# Redesigning a minibinder for an IS200/IS605 family transposase

The target was a bacterial IS200/IS605 family transposase.

Target sequence: MDEQYIHEEHAVHHMLYHIIFCPKRRRKVLVGKVADRFEQIAREVAREHEWQIVELAVQPDHVHLFIQANPYTLPTDIPRLIKGRSSRFLREEFPFLAKMPSLWTRSTFYSTAGFVSQHTIQKYIERQSRS

Starting binder: MIDYEEALKILREIEKKYGGKYPNLDEVLEEFEKRLKKIKKKYDNKELDEETILFLYDDAFEELKDMKFLIEEYEEYGGGFEGFKIVGFIFDDD

Modelled complex:
Amino acid sequence: MDEQYIHEEHAVHHMLYHIIFCPKRRRKVLVGKVADRFEQIAREVAREHEWQIVELAVQPDHVHLFIQANPYTLPTDIPRLIKGRSSRFLREEFPFLAKMPSLWTRSTFYSTAGFVSQHTIQKYIERQSRS
Amino acid sequence: MIDYEEALKILREIEKKYGGKYPNLDEVLEEFEKRLKKIKKKYDNKELDEETILFLYDDAFEELKDMKFLIEEYEEYGGGFEGFKIVGFIFDDD
Repeated sequence: MDEQYIHEEHAVHHMLYHIIFCPKRRRKVLVGKVADRFEQIAREVAREHEWQIVELAVQPDHVHLFIQANPYTLPTDIPRLIKGRSSRFLREEFPFLAKMPSLWTRSTFYSTAGFVSQHTIQKYIERQSRS
Repeated sequence: MIDYEEALKILREIEKKYGGKYPNLDEVLEEFEKRLKKIKKKYDNKELDEETILFLYDDAFEELKDMKFLIEEYEEYGGGFEGFKIVGFIFDDD
């Protein structure tokens, strides 16, 4: 295997985004079947746009999403599409969520690590798990 | 019970600790302050009843609390990358 050649000519350059958002009032609704369905929706959106979810940590009251996209993806599109679709489908599929004024807050925190290697991404994820 | 002063207090807390630290955050905080002043003006002018006013303050206060939580969660979790650009913003899904 030509690992050096691959690193020099076929190195994959991605923008790594760290995106954090939460249900309105930090309600602990992202549990059980809701969490499973949210993850399914998030992965469907990512697949449709050829984004790579590196890590998706769904906590009861917030989400950490580490996702790679090509450099031309608008960073605001990623949370907008995932939050928008999940709000529609989850509120339709779980009636108690439809009683909320909205599923998600309007705020989303995101940041980017720029162009990173796969090794660097893995180390970043490992630091996350030690919290 | 949430009133104007209580909502403004959390806004000032975020501004004091994080003002100028993250791109777009100051603009978002300014929009929240305008929102709070507009609610107060409508109450002072008797354009809205007390129940509606308290709901509007509670809604703004809770959104500010959620915003503060998200900033603090990022700082605990992802603050290891120098030069991150941070966008705190409001999605309007009307």

Every structure and binding outcome here was computed, with no affinity measurements behind it.

## Step 1: Arg35→Lys and Asp58→Leu

Next to the starting design, the first baseline, the Arg35→Lys and Asp58→Leu variant was predicted to bind about equally well. Lys35, in helix 2, no longer held a positive charge near the target's Arg106. In helix 3, positions 58 and 62 both lost salt bridges to the target's Arg25. These effects may have cancelled, and neither change was kept.

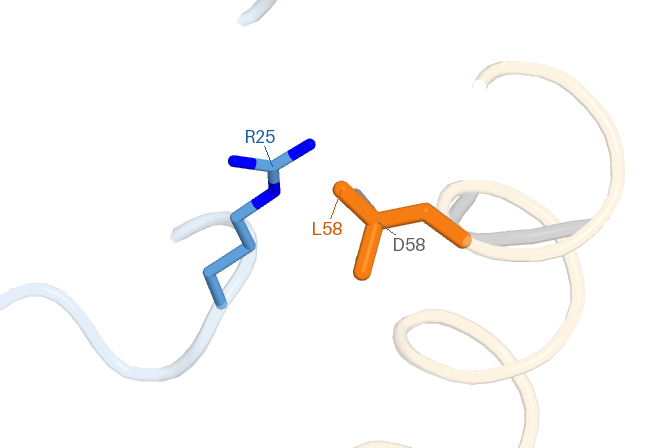
Asp58→Leu beside the target's Arg25, with the old side chain gray, the new one orange and the target blue. The close-ups each come from a single predicted structure, whose polar contacts are dashed; the discussion ignores those that don't recur across predictions.

## Step 2: Glu62→Thr, Leu70→Pro and Phe89→Met

Put simply, Glu62→Thr, Leu70→Pro and Phe89→Met made predicted binding far weaker, and were discarded. No reliable complex emerged. In helix 3, Glu62 had paired with the target's Arg25, and Leu70 had nestled against Ile20, Phe21, Cys22 and Ser107; Phe89, in the binder's strand, had only grazed the target. Helix-breaking proline was a plausible culprit, though it was not tested alone.

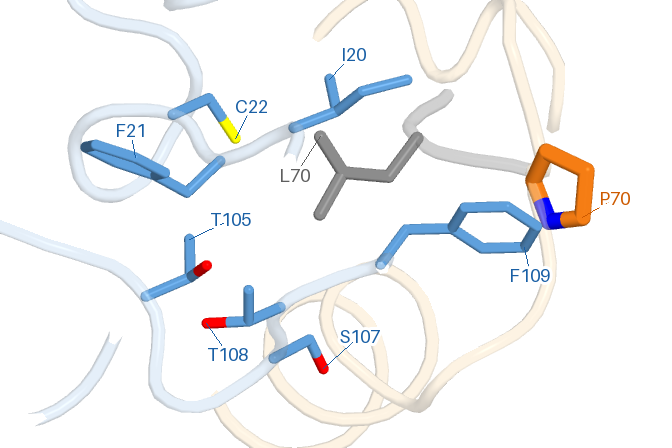
Leu70→Pro, laid onto the earlier pose, near the target's Ile20, Phe21, Cys22 and Ser107.

## Step 3: Asp66→Trp and Ile86→Phe

By the model's reckoning, Asp66→Trp with Ile86→Phe gave a much weaker binder, so the baseline stood. The variant could not be placed with confidence. Asp66, in helix 3, had fitted against the target's Cys22 and Thr105 and hydrogen-bonded to the Arg25 backbone, a role bulky tryptophan probably could not fill. Loop residue Ile86 had made little contact.

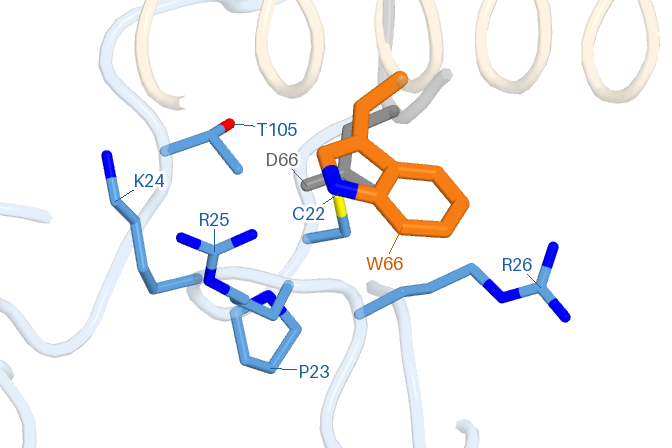
Asp66→Trp among the target's Cys22, Arg25 and Thr105.

## Step 4: Tyr77→Glu and Phe81→Tyr

Compared with the baseline, the Tyr77→Glu and Phe81→Tyr variant had similar modelled affinity and was not adopted. Tyr77, in helix 3, had touched the target's His18, His64, Phe66 and Gln128, whereas glutamate retained only His64. Loop position 81 traded the target's Tyr124 for Phe66 and a hydrogen bond to Gln128, perhaps compensating.

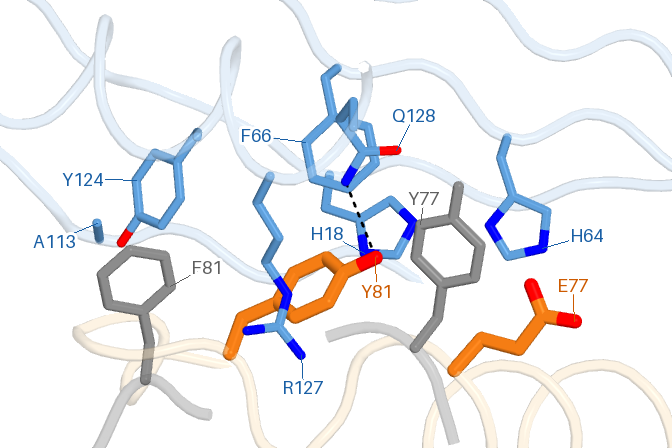
Tyr77→Glu and Phe81→Tyr with the target's His18, His64, Phe66, Tyr124 and Gln128.

## Step 5: Asp59→Glu, Glu63→Val and Phe81→Met

Asp59→Glu, Glu63→Val and Phe81→Met loosened the binder's predicted grip and were dropped. In helix 3, position 59 switched its salt bridge from the target's Lys24 to Arg106, while uncharged Val63 let go of Arg106. In the loop, Met81 still met the target's Tyr124. Poorer charge pairing may have hurt, as may the loss of binder Asp66's hydrogen bond to the target's Arg25.

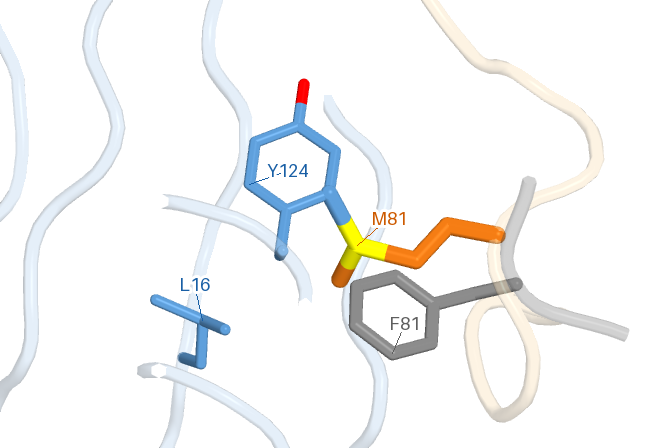
Phe81→Met near the target's Leu16 and Tyr124, with the old binder laid onto the new pose.

## Step 6: Glu63→Asp, Leu70→Phe and Ile90→Val

The model judged the Glu63→Asp, Leu70→Phe and Ile90→Val variant about as good as the baseline, which stayed. Asp63 preserved the salt bridge to the target's Arg106, and Phe70 kept leucine's partners while reaching Thr108 and Phe109. In the strand, Val90 formed a backbone hydrogen bond with the target's Thr108. However, the binder's Tyr22 and Ile71 lost Phe109, so the larger ring may merely have redistributed the packing.

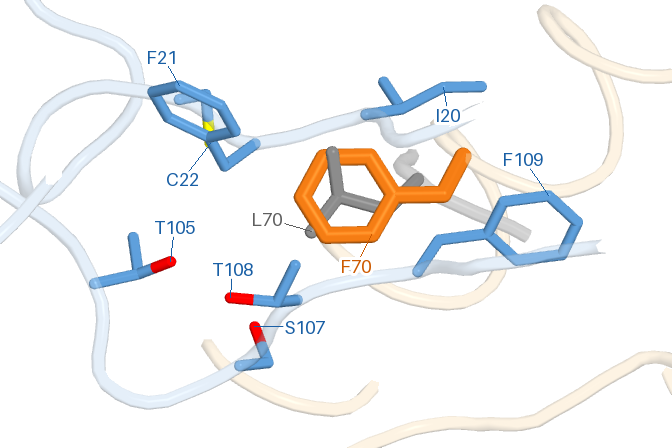
Leu70→Phe against the target's Ile20, Phe21, Cys22, Thr108 and Phe109.

## Step 7: Glu62→Trp and Val87→Leu

Set beside the baseline, the Glu62→Trp and Val87→Leu variant was expected to bind about as well, and was not retained. Trp62 lay against the target's Arg25 without glutamate's salt bridge, while strand position 87 went from glancing contacts to resting on the target's Ser111. As in step 1, that salt bridge appeared dispensable.

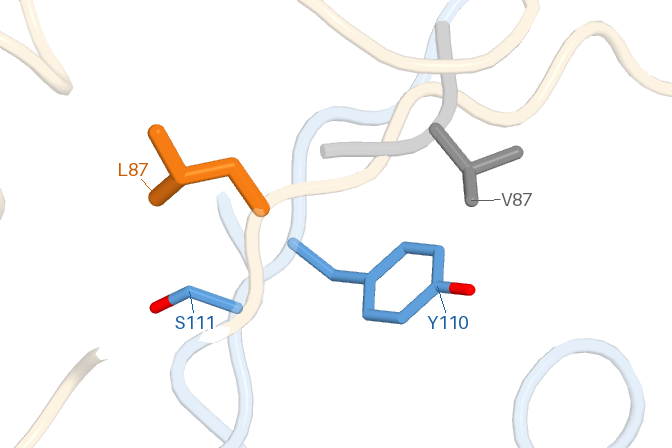
Val87→Leu by the target's Tyr110 and Ser111, with the old binder laid onto the new pose.

## Step 8: Tyr22→Gln, Glu62→Asp and Leu70→Glu

In short, Tyr22→Gln, Glu62→Asp and Leu70→Glu sharply weakened computed binding and were rejected. There was no trustworthy pose to inspect. The binder's loop residue Tyr22 had leaned on the target's Phe109, and Glu62 had paired with Arg25. Putting a charge into Leu70's largely nonpolar site was probably costly, although the other changes may have contributed.

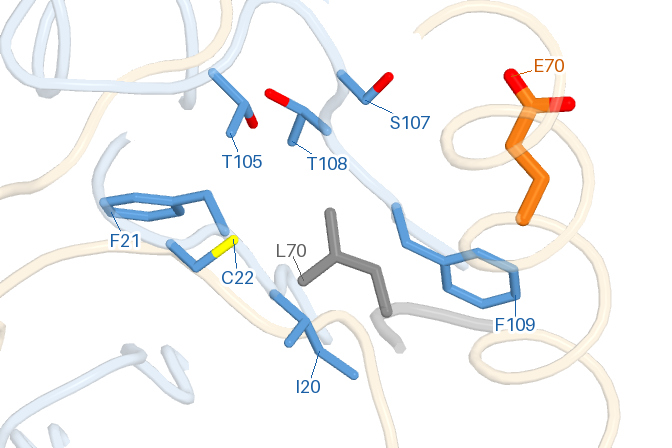
Leu70→Glu, laid onto the earlier pose, near the target's Ile20, Phe21, Cys22 and Phe109.

## Step 9: Glu73→Gln and Phe89→Tyr

As modelled, Glu73→Gln with Phe89→Tyr made a weaker binder, leaving the baseline in place. Glu73, in helix 3, had hydrogen-bonded to the target's His62 and His64; glutamine kept only the His62 bond. In the strand, Tyr89 gained a hydrogen bond to the target's Ser107 and contact with Phe109. The histidine pair may prefer a carboxylate, which accepts bonds on both oxygens.

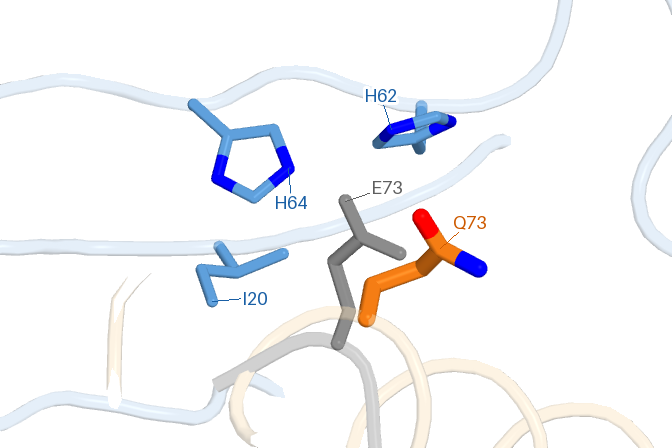
Glu73→Gln facing the target's Ile20, His62 and His64.

## Step 10: Phe84→Asp, Lys85→Gly and Phe91→Asp

Against the baseline, the Phe84→Asp, Lys85→Gly and Phe91→Asp variant showed much the same predicted binding and was set aside. In the loop, Asp84 gave up most of phenylalanine's contact with the target's Ser111, Thr112 and Ala113, and position 85 remained peripheral. In the strand, Asp91 replaced packing against the target's Arg106 with a salt bridge, possibly offsetting that loss.

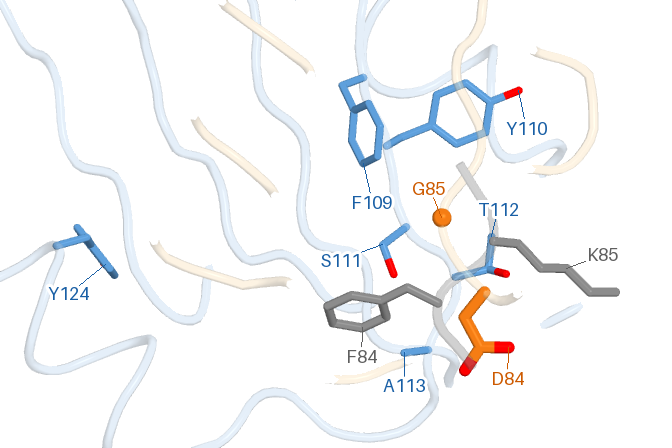
Phe84→Asp and Lys85→Gly alongside the target's Tyr110, Ser111, Thr112 and Ala113.

## Step 11: Ile71→Thr and Gly88→Val

Ile71→Thr and Gly88→Val were predicted to make the binder stick far less tightly, and neither survived. The variant's placement was too uncertain to read. Ile71, in helix 3, had contacted the target's Phe109, and strand residue Gly88 had skimmed Thr108. Threonine may have weakened the nonpolar packing, or valine may have crowded a spot suited to glycine.

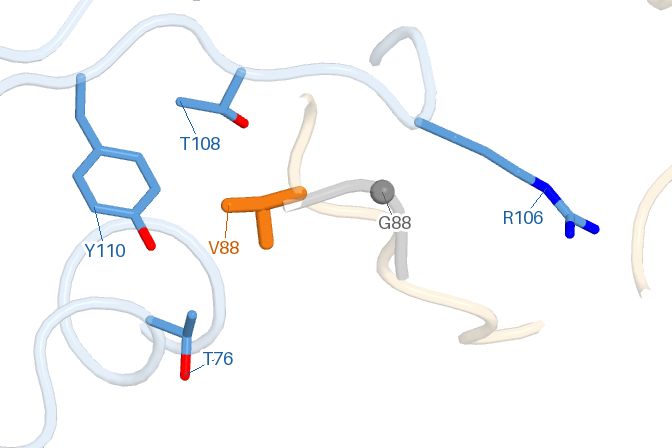
Gly88→Val near the target's Thr76, Arg106, Thr108 and Tyr110.

## Step 12: Phe89→Met, Asp92→Leu and Asp94→Asn

By the model's estimate, Phe89→Met, Asp92→Leu and Asp94→Asn produced a stronger binder, which became the new baseline. Two strand positions that had only brushed the target now engaged it. Met89 lay against the target's Tyr110 and paired with its backbone, while Leu92 rested on Arg106 and Ser107. Terminal position 94 still made no lasting contact.

Elsewhere, the binder's Met67 gained the target's Ser107, while Phe84 lost Ser111 and Thr112. A better-seated strand could explain the gain, but no single change could be credited.

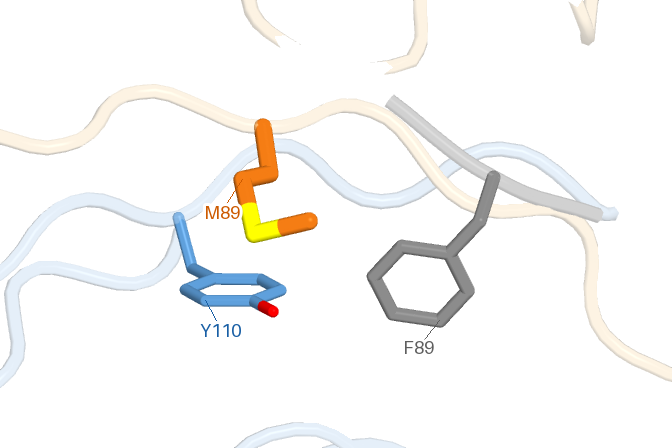
Phe89→Met at the target's Tyr110, with the old binder laid onto the new pose.

## Step 13: Tyr22→Phe, Phe69→Gly and Leu92→Val

Next to the new baseline, the Tyr22→Phe, Phe69→Gly and Leu92→Val variant was predicted to bind far worse and was discarded. Phe22 still touched the target's Phe109, and Val92 exchanged packing for a backbone bond to Arg106. Phe69, in helix 3, had covered the target's Cys22, Arg26 and His62, whereas glycine scarcely reached Arg26. Removing that ring probably cost packing and may have loosened the helix.

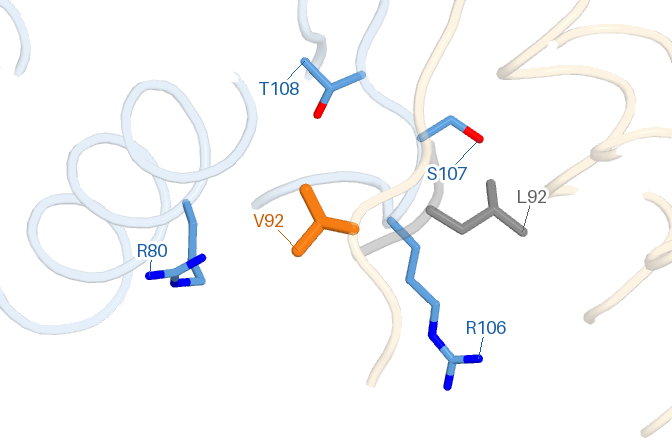
Leu92→Val beside the target's Arg80, Arg106, Ser107 and Thr108.

## Step 14: Tyr77→Lys, Met89→Phe and Ile90→Leu

Put plainly, Tyr77→Lys, Met89→Phe and Ile90→Leu reduced modelled affinity, so the baseline held. Lys77 kept the target's Gln128 but lost His18, His64 and Tyr124. Phe89 shifted to the target's Ser107 and Phe109, losing the Tyr110 backbone bond, while Leu90 gained one with Thr108. Either the missing aromatic ring or the rearranged strand could have been responsible.

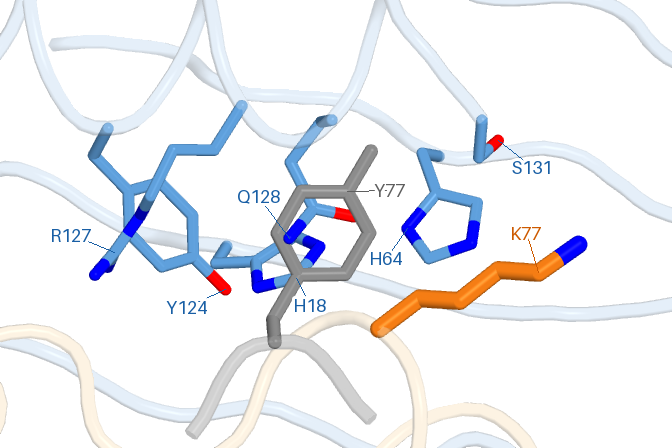
Tyr77→Lys among the target's His18, His64, Tyr124 and Gln128.

## Step 15: Asp66→Glu and Phe69→Tyr

According to the model, Asp66→Glu with Phe69→Tyr gave a far weaker binder, and both were dropped. Glu66 still bonded to the target's Arg25 backbone but lost the Thr105 hydrogen bond and the packing against Cys22 and Arg25. Tyr69 gained a hydrogen bond to the target's His62 but also lost Cys22. Both changes were conservative, suggesting that this patch had little room for extra atoms.

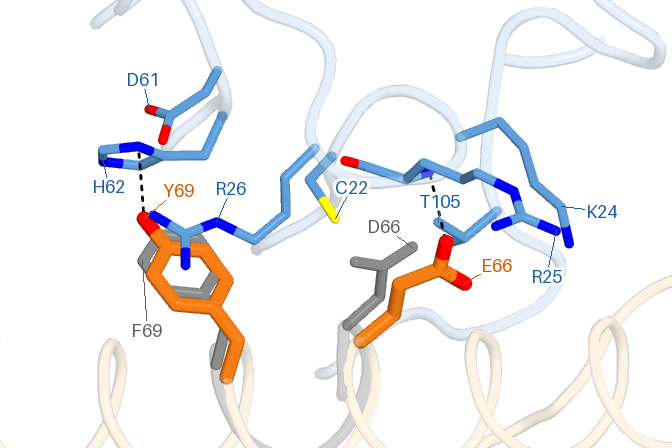
Asp66→Glu and Phe69→Tyr with the target's Cys22, Arg25, Arg26, His62 and Thr105.

## Step 16: Lys85→Asp, Met89→Phe and Leu92→Asp

Relative to the baseline, the Lys85→Asp, Met89→Phe and Leu92→Asp variant had far poorer predicted binding and was rejected. Position 85 stayed marginal, Phe89 left the target's Tyr110 for Phe109, and Asp92 gained a salt bridge to Lys83 and backbone bonds to Arg106. The contacts did not readily explain so large a drop, although two changes reversed part of step 12.

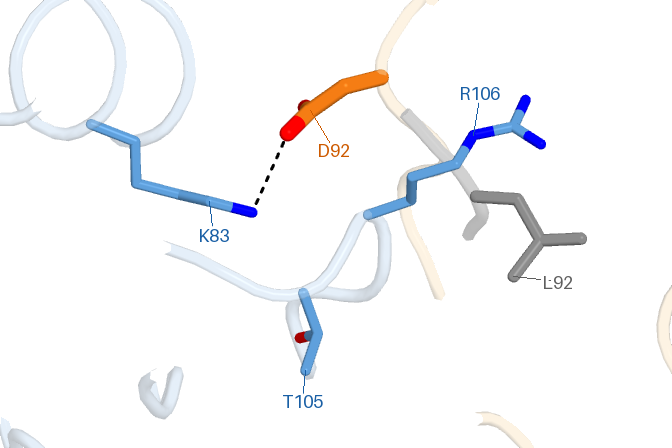
Leu92→Asp near the target's Lys83, Thr105 and Arg106, with the old binder laid onto the new pose.

## Step 17: Tyr74→Phe and Ile86→Ser

Tyr74→Phe and Ile86→Ser tightened the binder's predicted hold, and both entered the baseline. In helix 3, Phe74 touched the same target residues as tyrosine: Ile20, Phe109 and Ser111. Loop position 86 still only grazed the target, while the binder's Glu82 gained a salt bridge to the target's Arg127. Shedding a hydroxyl may have suited a mostly nonpolar patch, but the contacts left the cause unclear.

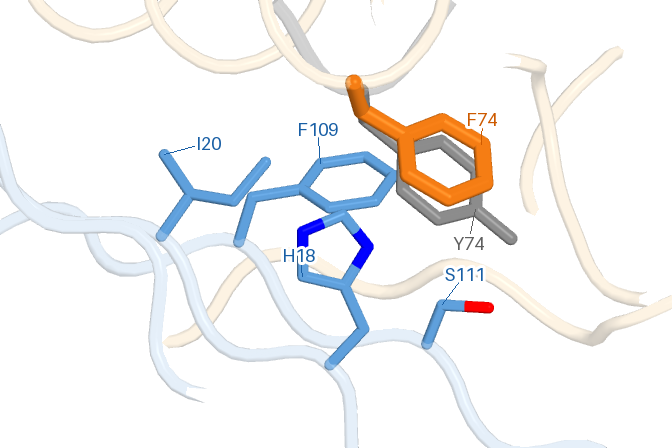
Tyr74→Phe against the target's His18, Ile20, Phe109 and Ser111.

## Step 18: Tyr77→Ile and Val87→Ala

By the model's reckoning, Tyr77→Ile with Val87→Ala made a weaker binder than the baseline, and neither was kept. Ile77 retained the target's His18, His64 and Gln128 but swapped Phe66 for Tyr124. Ala87 lost the backbone bond to the target's Thr112, and the binder's Phe81 came away from Leu16 and Ala113. The strand and loop may have settled less favorably.

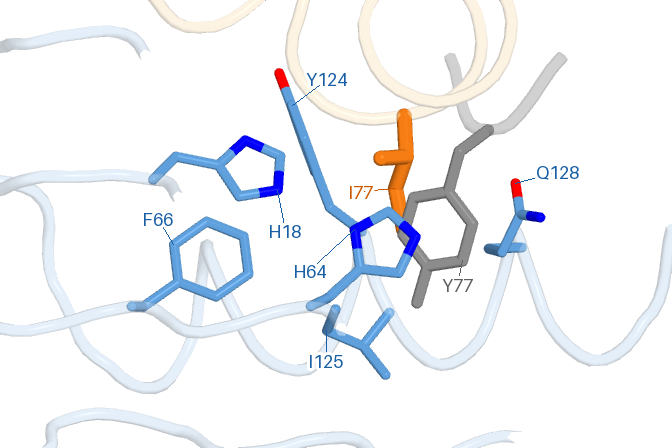
Tyr77→Ile among the target's His18, His64, Phe66, Tyr124 and Gln128.

## The resulting design

The best design came from step 17 and carried Tyr74→Phe, Ile86→Ser, Phe89→Met, Asp92→Leu and Asp94→Asn. It was predicted to bind far better than the starting design, with a confidently modelled interface.

Final binder: MIDYEEALKILREIEKKYGGKYPNLDEVLEEFEKRLKKIKKKYDNKELDEETILFLYDDAFEELKDMKFLIEEFEEYGGGFEGFKSVGMIFLDN

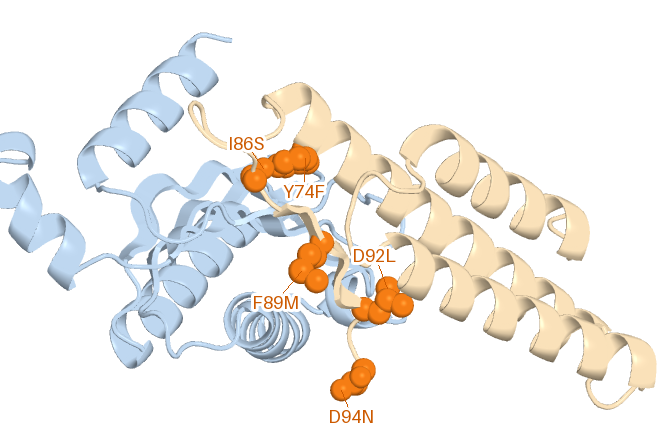
The whole final complex, with the target pale blue, the binder pale orange and side chains that differ from the start as orange spheres.

## What this target wants from a binder

The predictions favored an interface carried by helix 3 and a strand, though changes always came in groups, so preferences at single positions remain inferences. The helix did best with nonpolar Leu70, Ile71 and Phe74 over the target patch around Ile20 and Phe109. Flanking them, the predictions favored a short acid at 66 by the target's Arg25 and Thr105, phenylalanine at 69 against Cys22, glutamate at 73 for His62 and His64, and tyrosine at 77 by His18 and Phe66. Binder acids at 59 and 63 complemented the target's Lys24 and Arg106, while those at 58 and 62 seemed replaceable.

The favored strand combined hydrophobic Met89 and Leu92 with backbone pairing from binder positions 87, 89, 91 and 93 to the target's Thr112, Tyr110, Thr108 and Arg106.

The predictions disfavored designs with proline or glutamate at binder position 70, larger residues at 66, glycine or tyrosine at 69, or Thr71 together with Val88. New contacts alone did not ensure a gain, especially when established ones were lost.